Scientist: The target is a DUF192 domain-containing protein from Pseudomonadota: MRLKHLGIIFLSIYSAFGFAEIDCAEDYSYDKNSKSCVKFLTSDSDRKKGLMFKKELKPNHELHFLWKNEQLRCMWMKNTSIPIDILFIDQDKELVLEKGIPYSKERICHEAIIVVEANRGELSKKFGLNYQ

The starting design is an 85-residue minibinder: ERVPGSGLSREEFEEVVERAYEELPPEARRVLARMGPDVDLEKLPSRVKRAVRELIKAHSGHEFEQEGFEEFVRRLAARVKREAE

Predicted complex (target, then binder):
Amino acid sequence: MRLKHLGIIFLSIYSAFGFAEIDCAEDYSYDKNSKSCVKFLTSDSDRKKGLMFKKELKPNHELHFLWKNEQLRCMWMKNTSIPIDILFIDQDKELVLEKGIPYSKERICHEAIIVVEANRGELSKKFGLNYQ
Amino acid sequence: ERVPGSGLSREEFEEVVERAYEELPPEARRVLARMGPDVDLEKLPSRVKRAVRELIKAHSGHEFEQEGFEEFVRRLAARVKREAE
């Protein structure tokens, strides 16, 4: 009896503390699969804009660039001041991690169906990857 | 007469095909030989596409647009199949 009450009390305590509202930035939503705040970019115009003209990206916030099929995807840092990780994911689930250098106009191209952008170091740490 | 999506003349394009053929990794060669020149790029393994893209960049100095890449893969597969015969 007391052990069950203690167990219930502990679960309730964890639930109360664990249910602090996720504070995602505007236009981002918490995604359980990535365990991050995510903005999904599915249109050509949204994908072209990316992080251009943004002065910051909150910790654990990610842009997910989505396509229906794999092609060569070229990313660049035009008008982008934030140092970022750029993760290319191909249709066979292989990962390539690149550095996004602020304002670089060099195009970084890999075959991919998904590209993920996050603050420098976050995807390297999350996936245990070295930069290409 | 430029090959669309490649930035190359037909002569330059075929030269890059031949250089890529000579340096094609064994796995990529095997896959292209099996699939032939009518290869469906959506069914081509990503690592084979990556290997071909690396050879294009190495021998042309730039990436091809999708249309030029598709033509290149077709021509390379035809070249591989011709040798296997």

Where do they meet?

Colleague: At an acidic patch of the target, with Gln71, Leu72, Asp90, Glu94, Val96, Cys109 and Glu111 in strands, and Asn69, Glu70, Gln91 and Asp92 in loops. The structures and outcomes here are all computed, and none is measured.

The binder's third helix supplies most of the contacts. Its Ser46 hydrogen-bonds to target Glu70 and Asp92, while its Lys49, Arg50 and Arg53 form salt bridges with target Glu70, Asp90 and Glu111, respectively. On either side, the backbone of binder Leu44 hydrogen-bonds to target Gln91, and binder Glu63 and Gln66 rest against target Leu72 and Gln71.

Scientist: Does p.Arg50Glu make this binder stickier to the target?

Colleague: No, it is predicted to be less sticky, so the starting design stays. Binder Arg50 pairs with target Asp90, and with glutamate there the complex has no reliable pose. Replacing an attraction with two facing negative charges is the likely cause.

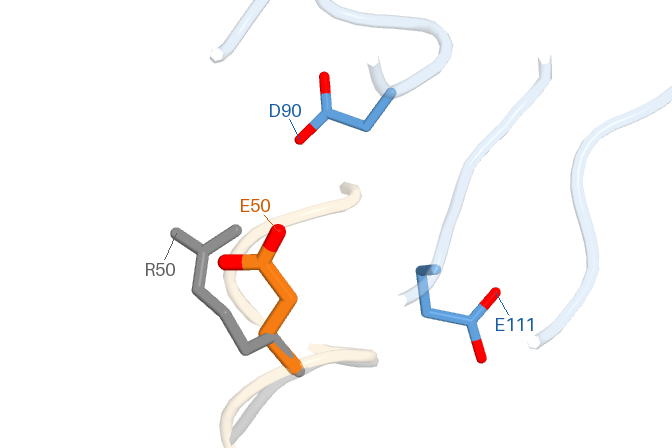
The p.Arg50Glu variant overlaid on the earlier pose near target Asp90 and Glu111, with the old side chain gray, the new one orange and target residues blue. In every panel, a dashed line is a polar contact in that particular model; a bond that most other predictions lack is treated as absent in the text.

Scientist: Suppose we introduce p.Glu63Trp. What happens to binding?

Colleague: Predicted binding increases, and this becomes the best design so far. In this binder loop, glutamate touches only target Leu72, whereas tryptophan covers both Leu72 and Cys109. Binder Arg53 also gains packing against target Glu111. A broad aromatic ring plausibly suits this nonpolar spot better than a charged group does.

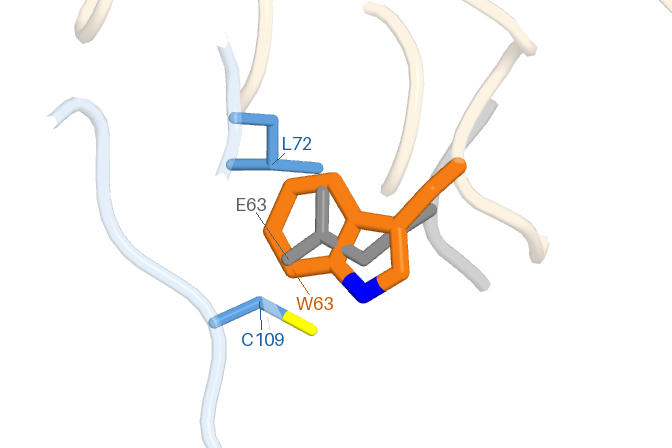
The p.Glu63Trp change with target Leu72 and Cys109.

Scientist: Quick sanity check on p.Glu42Asp: gain, loss, or wash?

Colleague: A predicted gain, and it carries forward alongside Trp63. Binder loop residue 42 keeps its backbone hydrogen bond to target Gln91 and adds a hydrogen bond to target Asn69. The charge is the same, so the shorter side chain may simply place its carboxylate better.

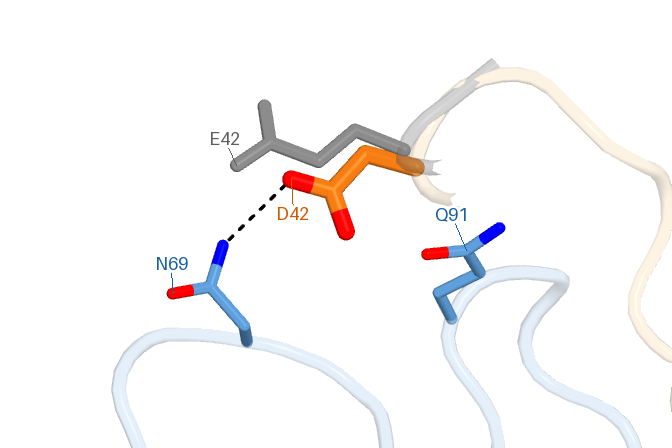
The p.Glu42Asp change with target Asn69 and Gln91.

Scientist: What's the binding verdict on p.Arg50Glu in this updated design?

Colleague: Unfavorable, with much weaker predicted binding, so Arg50 stays. This time the glutamate has modelled contacts: it packs against and hydrogen-bonds to target His110, and bonds to the backbone of target Glu111. These apparently cannot make up for losing the Asp90 salt bridge and bringing an acid into an acidic patch.

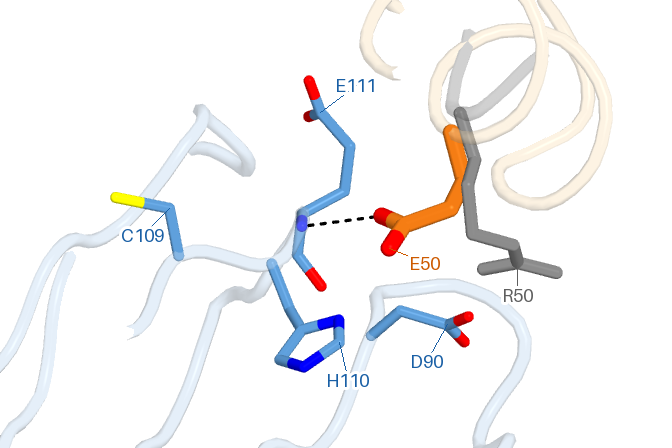
The p.Arg50Glu change with target Asp90, Cys109, His110 and Glu111.

Scientist: Were the binder to carry p.Glu54Arg, how would it fare against the best design so far?

Colleague: Far worse, by prediction, and the change is dropped. Binder Glu54, in the third helix, has no consistent contact with the target, and arginine only grazes target Gln132. The contacts don't explain so large a loss.

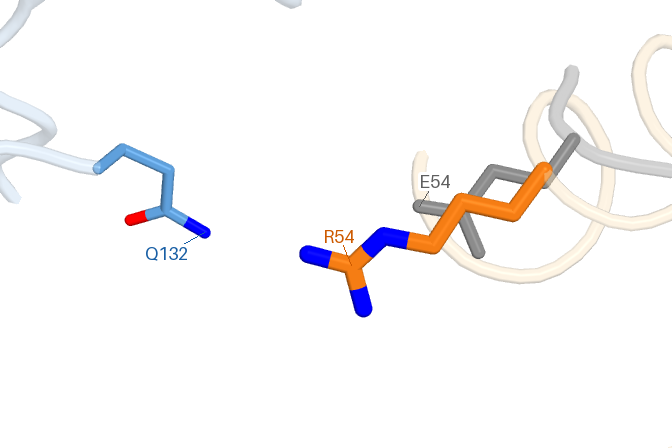
The p.Glu54Arg change with target Gln132.

Scientist: Is complex formation favored or disfavored by p.Lys49Leu?

Colleague: Strongly disfavored in the prediction, so lysine stays. Binder Lys49 forms a salt bridge with target Glu70 and lies against target Glu111, while the leucine variant has no dependable placement. Leucine offers a hydrocarbon surface but no charge, which suggests that packing alone is not enough between these acids.

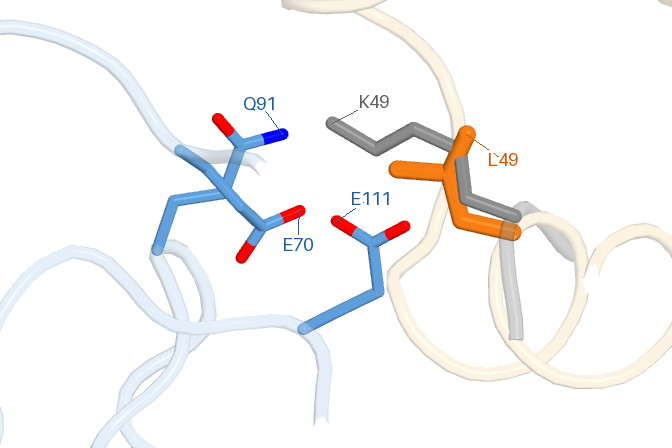
The p.Lys49Leu variant overlaid on the earlier pose near target Glu70, Gln91 and Glu111.

Scientist: Does p.Lys49Asp make the binder stickier?

Colleague: No, it is expected to be far less sticky, and it is set aside. Again no trustworthy pose emerges. Aspartate gives up the bridge to target Glu70 and probably repels it. Together with the leucine result, this points to a need for positive charge at binder position 49.

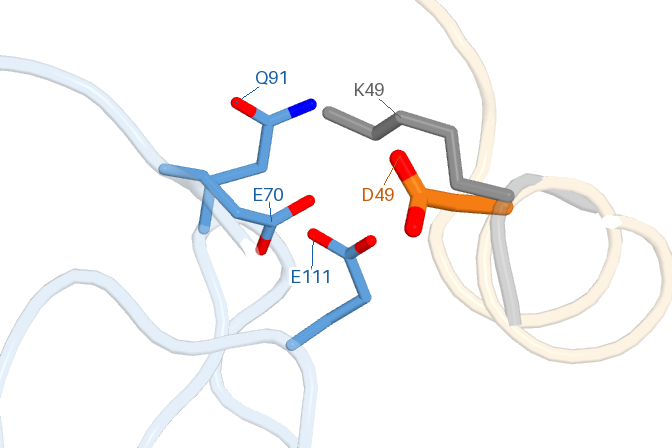
The p.Lys49Asp variant overlaid on the earlier pose near target Glu70, Gln91 and Glu111.

Scientist: Say we introduce p.Leu44Asn and p.Arg53Glu together. What happens to binding?

Colleague: Predicted binding decreases sharply, and neither is kept. Binder Leu44 bonds to target Gln91 through its backbone, and binder Arg53 packs against target Leu72 and Glu111 while bridging to the latter. The variant's position on the target is uncertain. Charge reversal beside Glu111 is a plausible culprit, but this trial cannot separate the two changes.

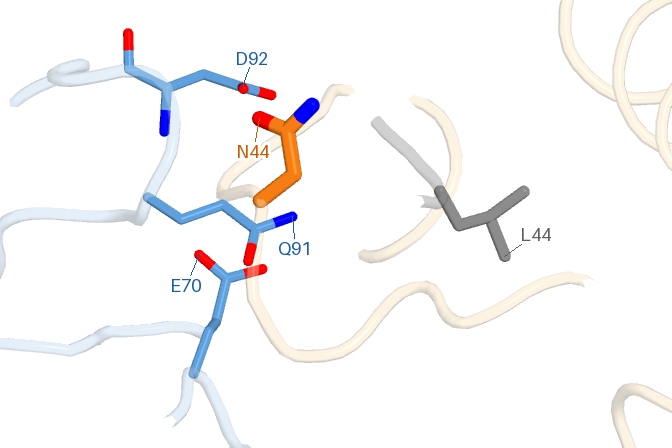
The p.Leu44Asn change of the double variant, overlaid on the earlier pose near target Glu70, Gln91 and Asp92.

Scientist: Quick check on p.Arg50Lys: gain, loss, or wash?

Colleague: A computed gain, so Lys50 joins Asp42 and Trp63 in the best design so far. Like arginine, lysine forms a salt bridge with target Asp90, and it also packs against Asp90 and Glu111. Given both glutamate trials, the position seems to need a positive charge, and the slimmer lysine may fit more snugly.

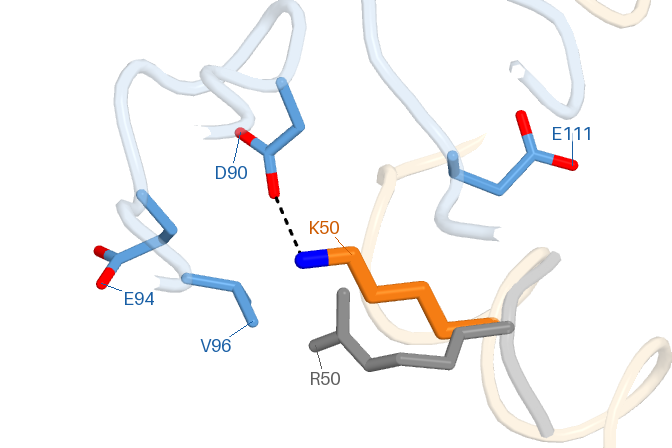
The p.Arg50Lys change with target Asp90, Glu94, Val96 and Glu111.

Scientist: With Lys50 in place, what's the verdict on p.Glu54Arg?

Colleague: Unfavorable, with weaker predicted binding, so Glu54 remains. Neither side chain holds a contact with the target, leaving the loss unexplained. Even against an acidic site, extra positive charge is not automatically useful.

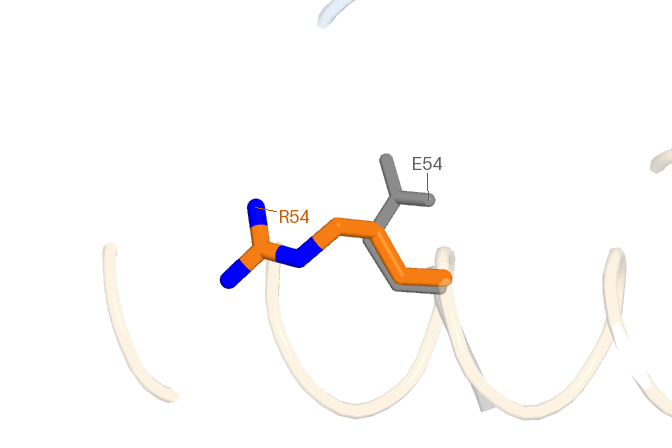
The p.Glu54Arg change, with no target residue near enough to draw.

Scientist: If the binder carried p.Pro45Arg, how would it compare with the best design so far?

Colleague: It is predicted to do far worse, and proline is retained. Binder Pro45 only brushes target Asp92, yet the arginine variant has no convincing pose. Proline restricts the backbone just before the third helix, so it may help position the neighboring Ser46.

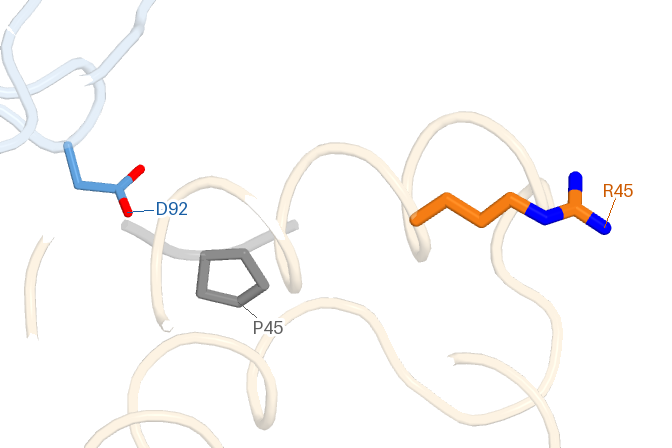
The p.Pro45Arg variant overlaid on the earlier pose near target Asp92.

Scientist: Is complex formation favored or disfavored by p.Ser46His?

Colleague: Heavily disfavored in the model, so serine stays. Binder Ser46 hydrogen-bonds to target Glu70 and Asp92, packs against Asp90 and Asp92, and bonds to Asp92 through its backbone too. With histidine, the docking is unreliable. The ring is probably too bulky for a niche that a small hydroxyl fills.

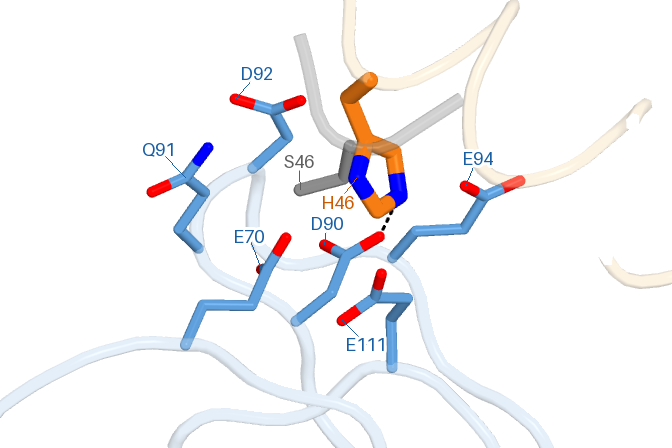
The p.Ser46His change with target Glu70, Asp90, Gln91, Asp92, Glu94 and Glu111.

Scientist: Do p.Lys49Trp and p.Arg53Phe together make the binder stickier?

Colleague: No, far less sticky by prediction, and both are discarded. The pair removes the salt bridges to target Glu70 and Glu111, and no credible pose remains. Aromatic rings seem poor substitutes for charges facing these acids, though the loss cannot be assigned to either change alone.

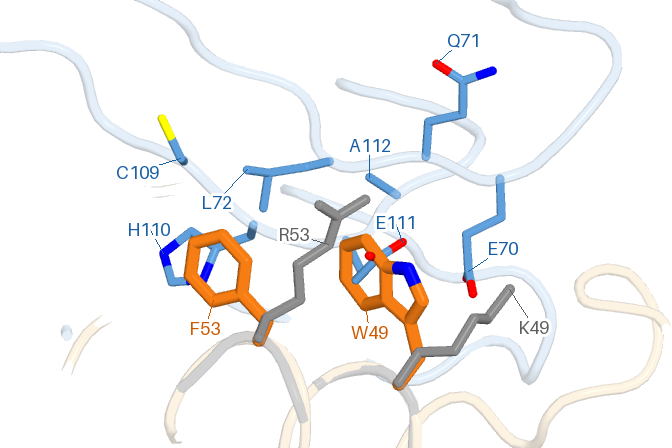
The p.Lys49Trp and p.Arg53Phe variant overlaid on the earlier pose near target Glu70, Gln71, Leu72, Cys109 and Glu111.

Scientist: And if we introduce p.Pro45Lys, what happens to binding?

Colleague: Expected binding falls steeply, so Pro45 stays. Its light touch on target Asp92 gives way to an uncertain pose. Neither lysine nor arginine profits from that nearby acid, which fits the idea that proline's shape matters here.

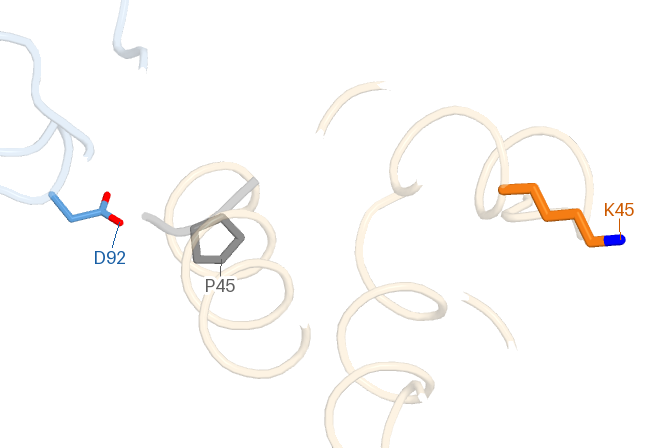
The p.Pro45Lys variant overlaid on the earlier pose near target Asp92.

Scientist: Gain, loss, or wash for p.Phe69Arg?

Colleague: A large predicted loss, and it is not carried forward. Binder Phe69, in the fourth helix, makes only glancing contact with target Glu111, and the arginine variant cannot be placed with confidence. The ring may support the binder's own packing, though that is an inference.

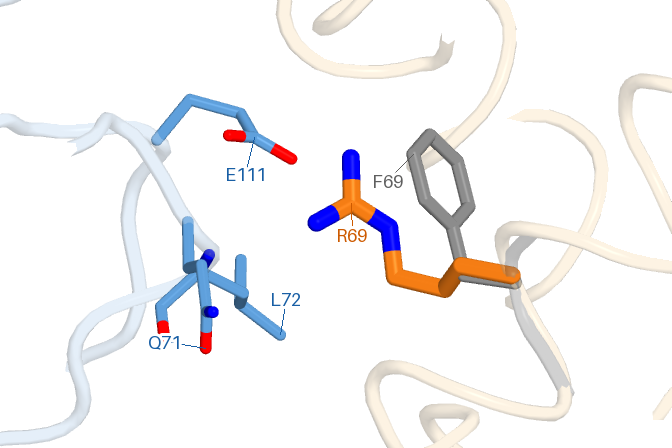
The p.Phe69Arg variant overlaid on the earlier pose near target Gln71, Leu72 and Glu111.

Scientist: What's the verdict on p.Tyr21Leu with p.Glu70Gln in the binder?

Colleague: Favorable, with stronger predicted binding, and both enter the best design so far. Binder positions 21 and 70, in the first and fourth helices, have no lasting target contact before or after. The contacts don't account for the gain, and neither change can be credited separately.

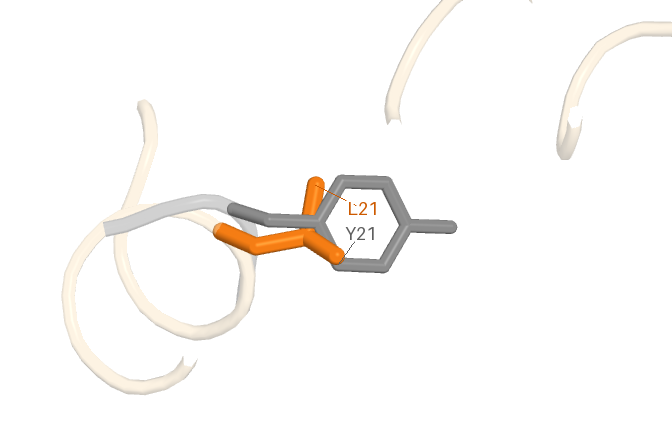
The p.Tyr21Leu change of the double variant, with no target residue near enough to draw.

Scientist: Were this updated binder to carry p.Phe69Arg, how would it fare?

Colleague: Far worse in the prediction, so phenylalanine is kept. Once more, a marginal contact with target Glu111 gives way to no reliable pose. The same result in two backgrounds suggests that binder Phe69 matters more than its contact implies.

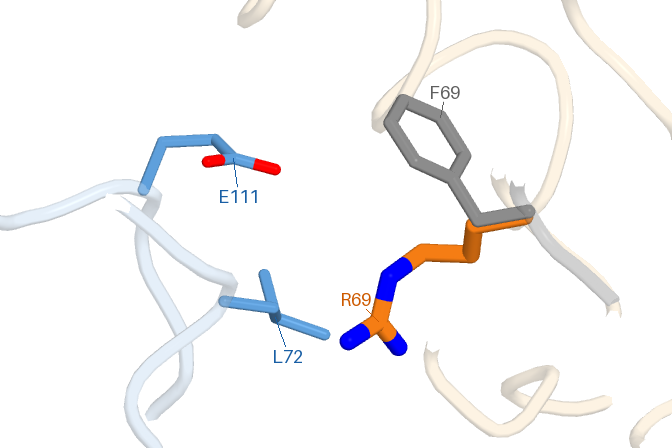
The p.Phe69Arg variant overlaid on the earlier pose near target Leu72 and Glu111.

Scientist: Is complex formation favored or disfavored by p.Trp63Thr?

Colleague: Predicted to be disfavored, so tryptophan stays. Threonine still touches target Leu72 but loses Cys109, resembling the original glutamate. Since threonine is uncharged, tryptophan's advantage probably involves its wider coverage, beyond just removing an acid.

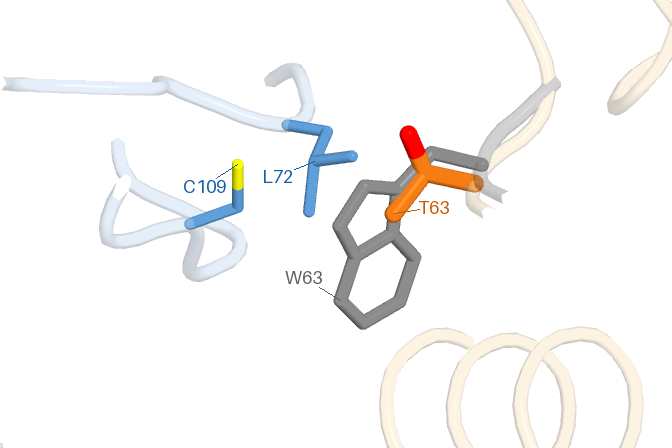
The p.Trp63Thr change with target Leu72 and Cys109.

Scientist: Which design is best overall?

Colleague: The one carrying p.Tyr21Leu, p.Glu42Asp, p.Arg50Lys, p.Glu63Trp and p.Glu70Gln. It is predicted to bind far better than the start, with a confidently modelled interface, although the bond from binder Asp42 to target Asn69 no longer appears.

Its sequence is: ERVPGSGLSREEFEEVVERALEELPPEARRVLARMGPDVDLDKLPSRVKKAVRELIKAHSGHWFEQEGFQEFVRRLAARVKREAE

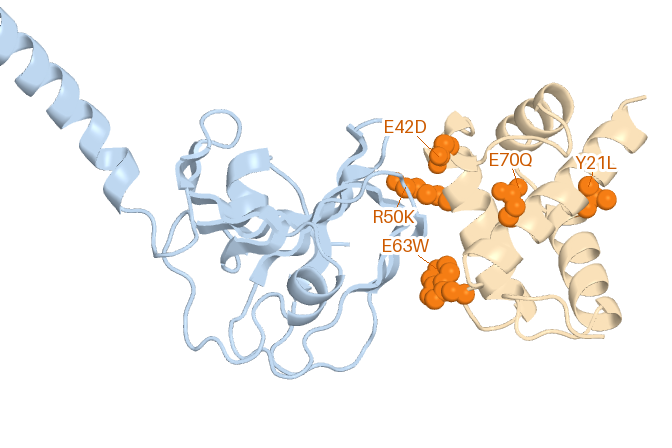
The whole final complex, with the target pale blue, the binder pale orange and the side chains that differ from the start as orange spheres.

Scientist: So what does this target want from a binder?

Colleague: The predictions favor positive side chains that reach specific acids: binder Lys49 for target Glu70, Lys50 for Asp90 and Arg53 for Glu111, although position 53 is changed only in paired trials. They favor a small hydrogen-bonding serine at binder position 46 and a large aromatic at 63, spanning target Leu72 and Cys109. At the edges, the binder backbone at 42 and 44 holds target Gln91, with aspartate preferred to glutamate at 42, and binder Gln66 rests against target Gln71.

They argue against acidic or nonpolar replacements for the salt-bridging residues, bulk at 46 and a small side chain at 63. They also disfavor trading binder Pro45, Glu54 or Phe69 for a positive residue, however acidic the site is.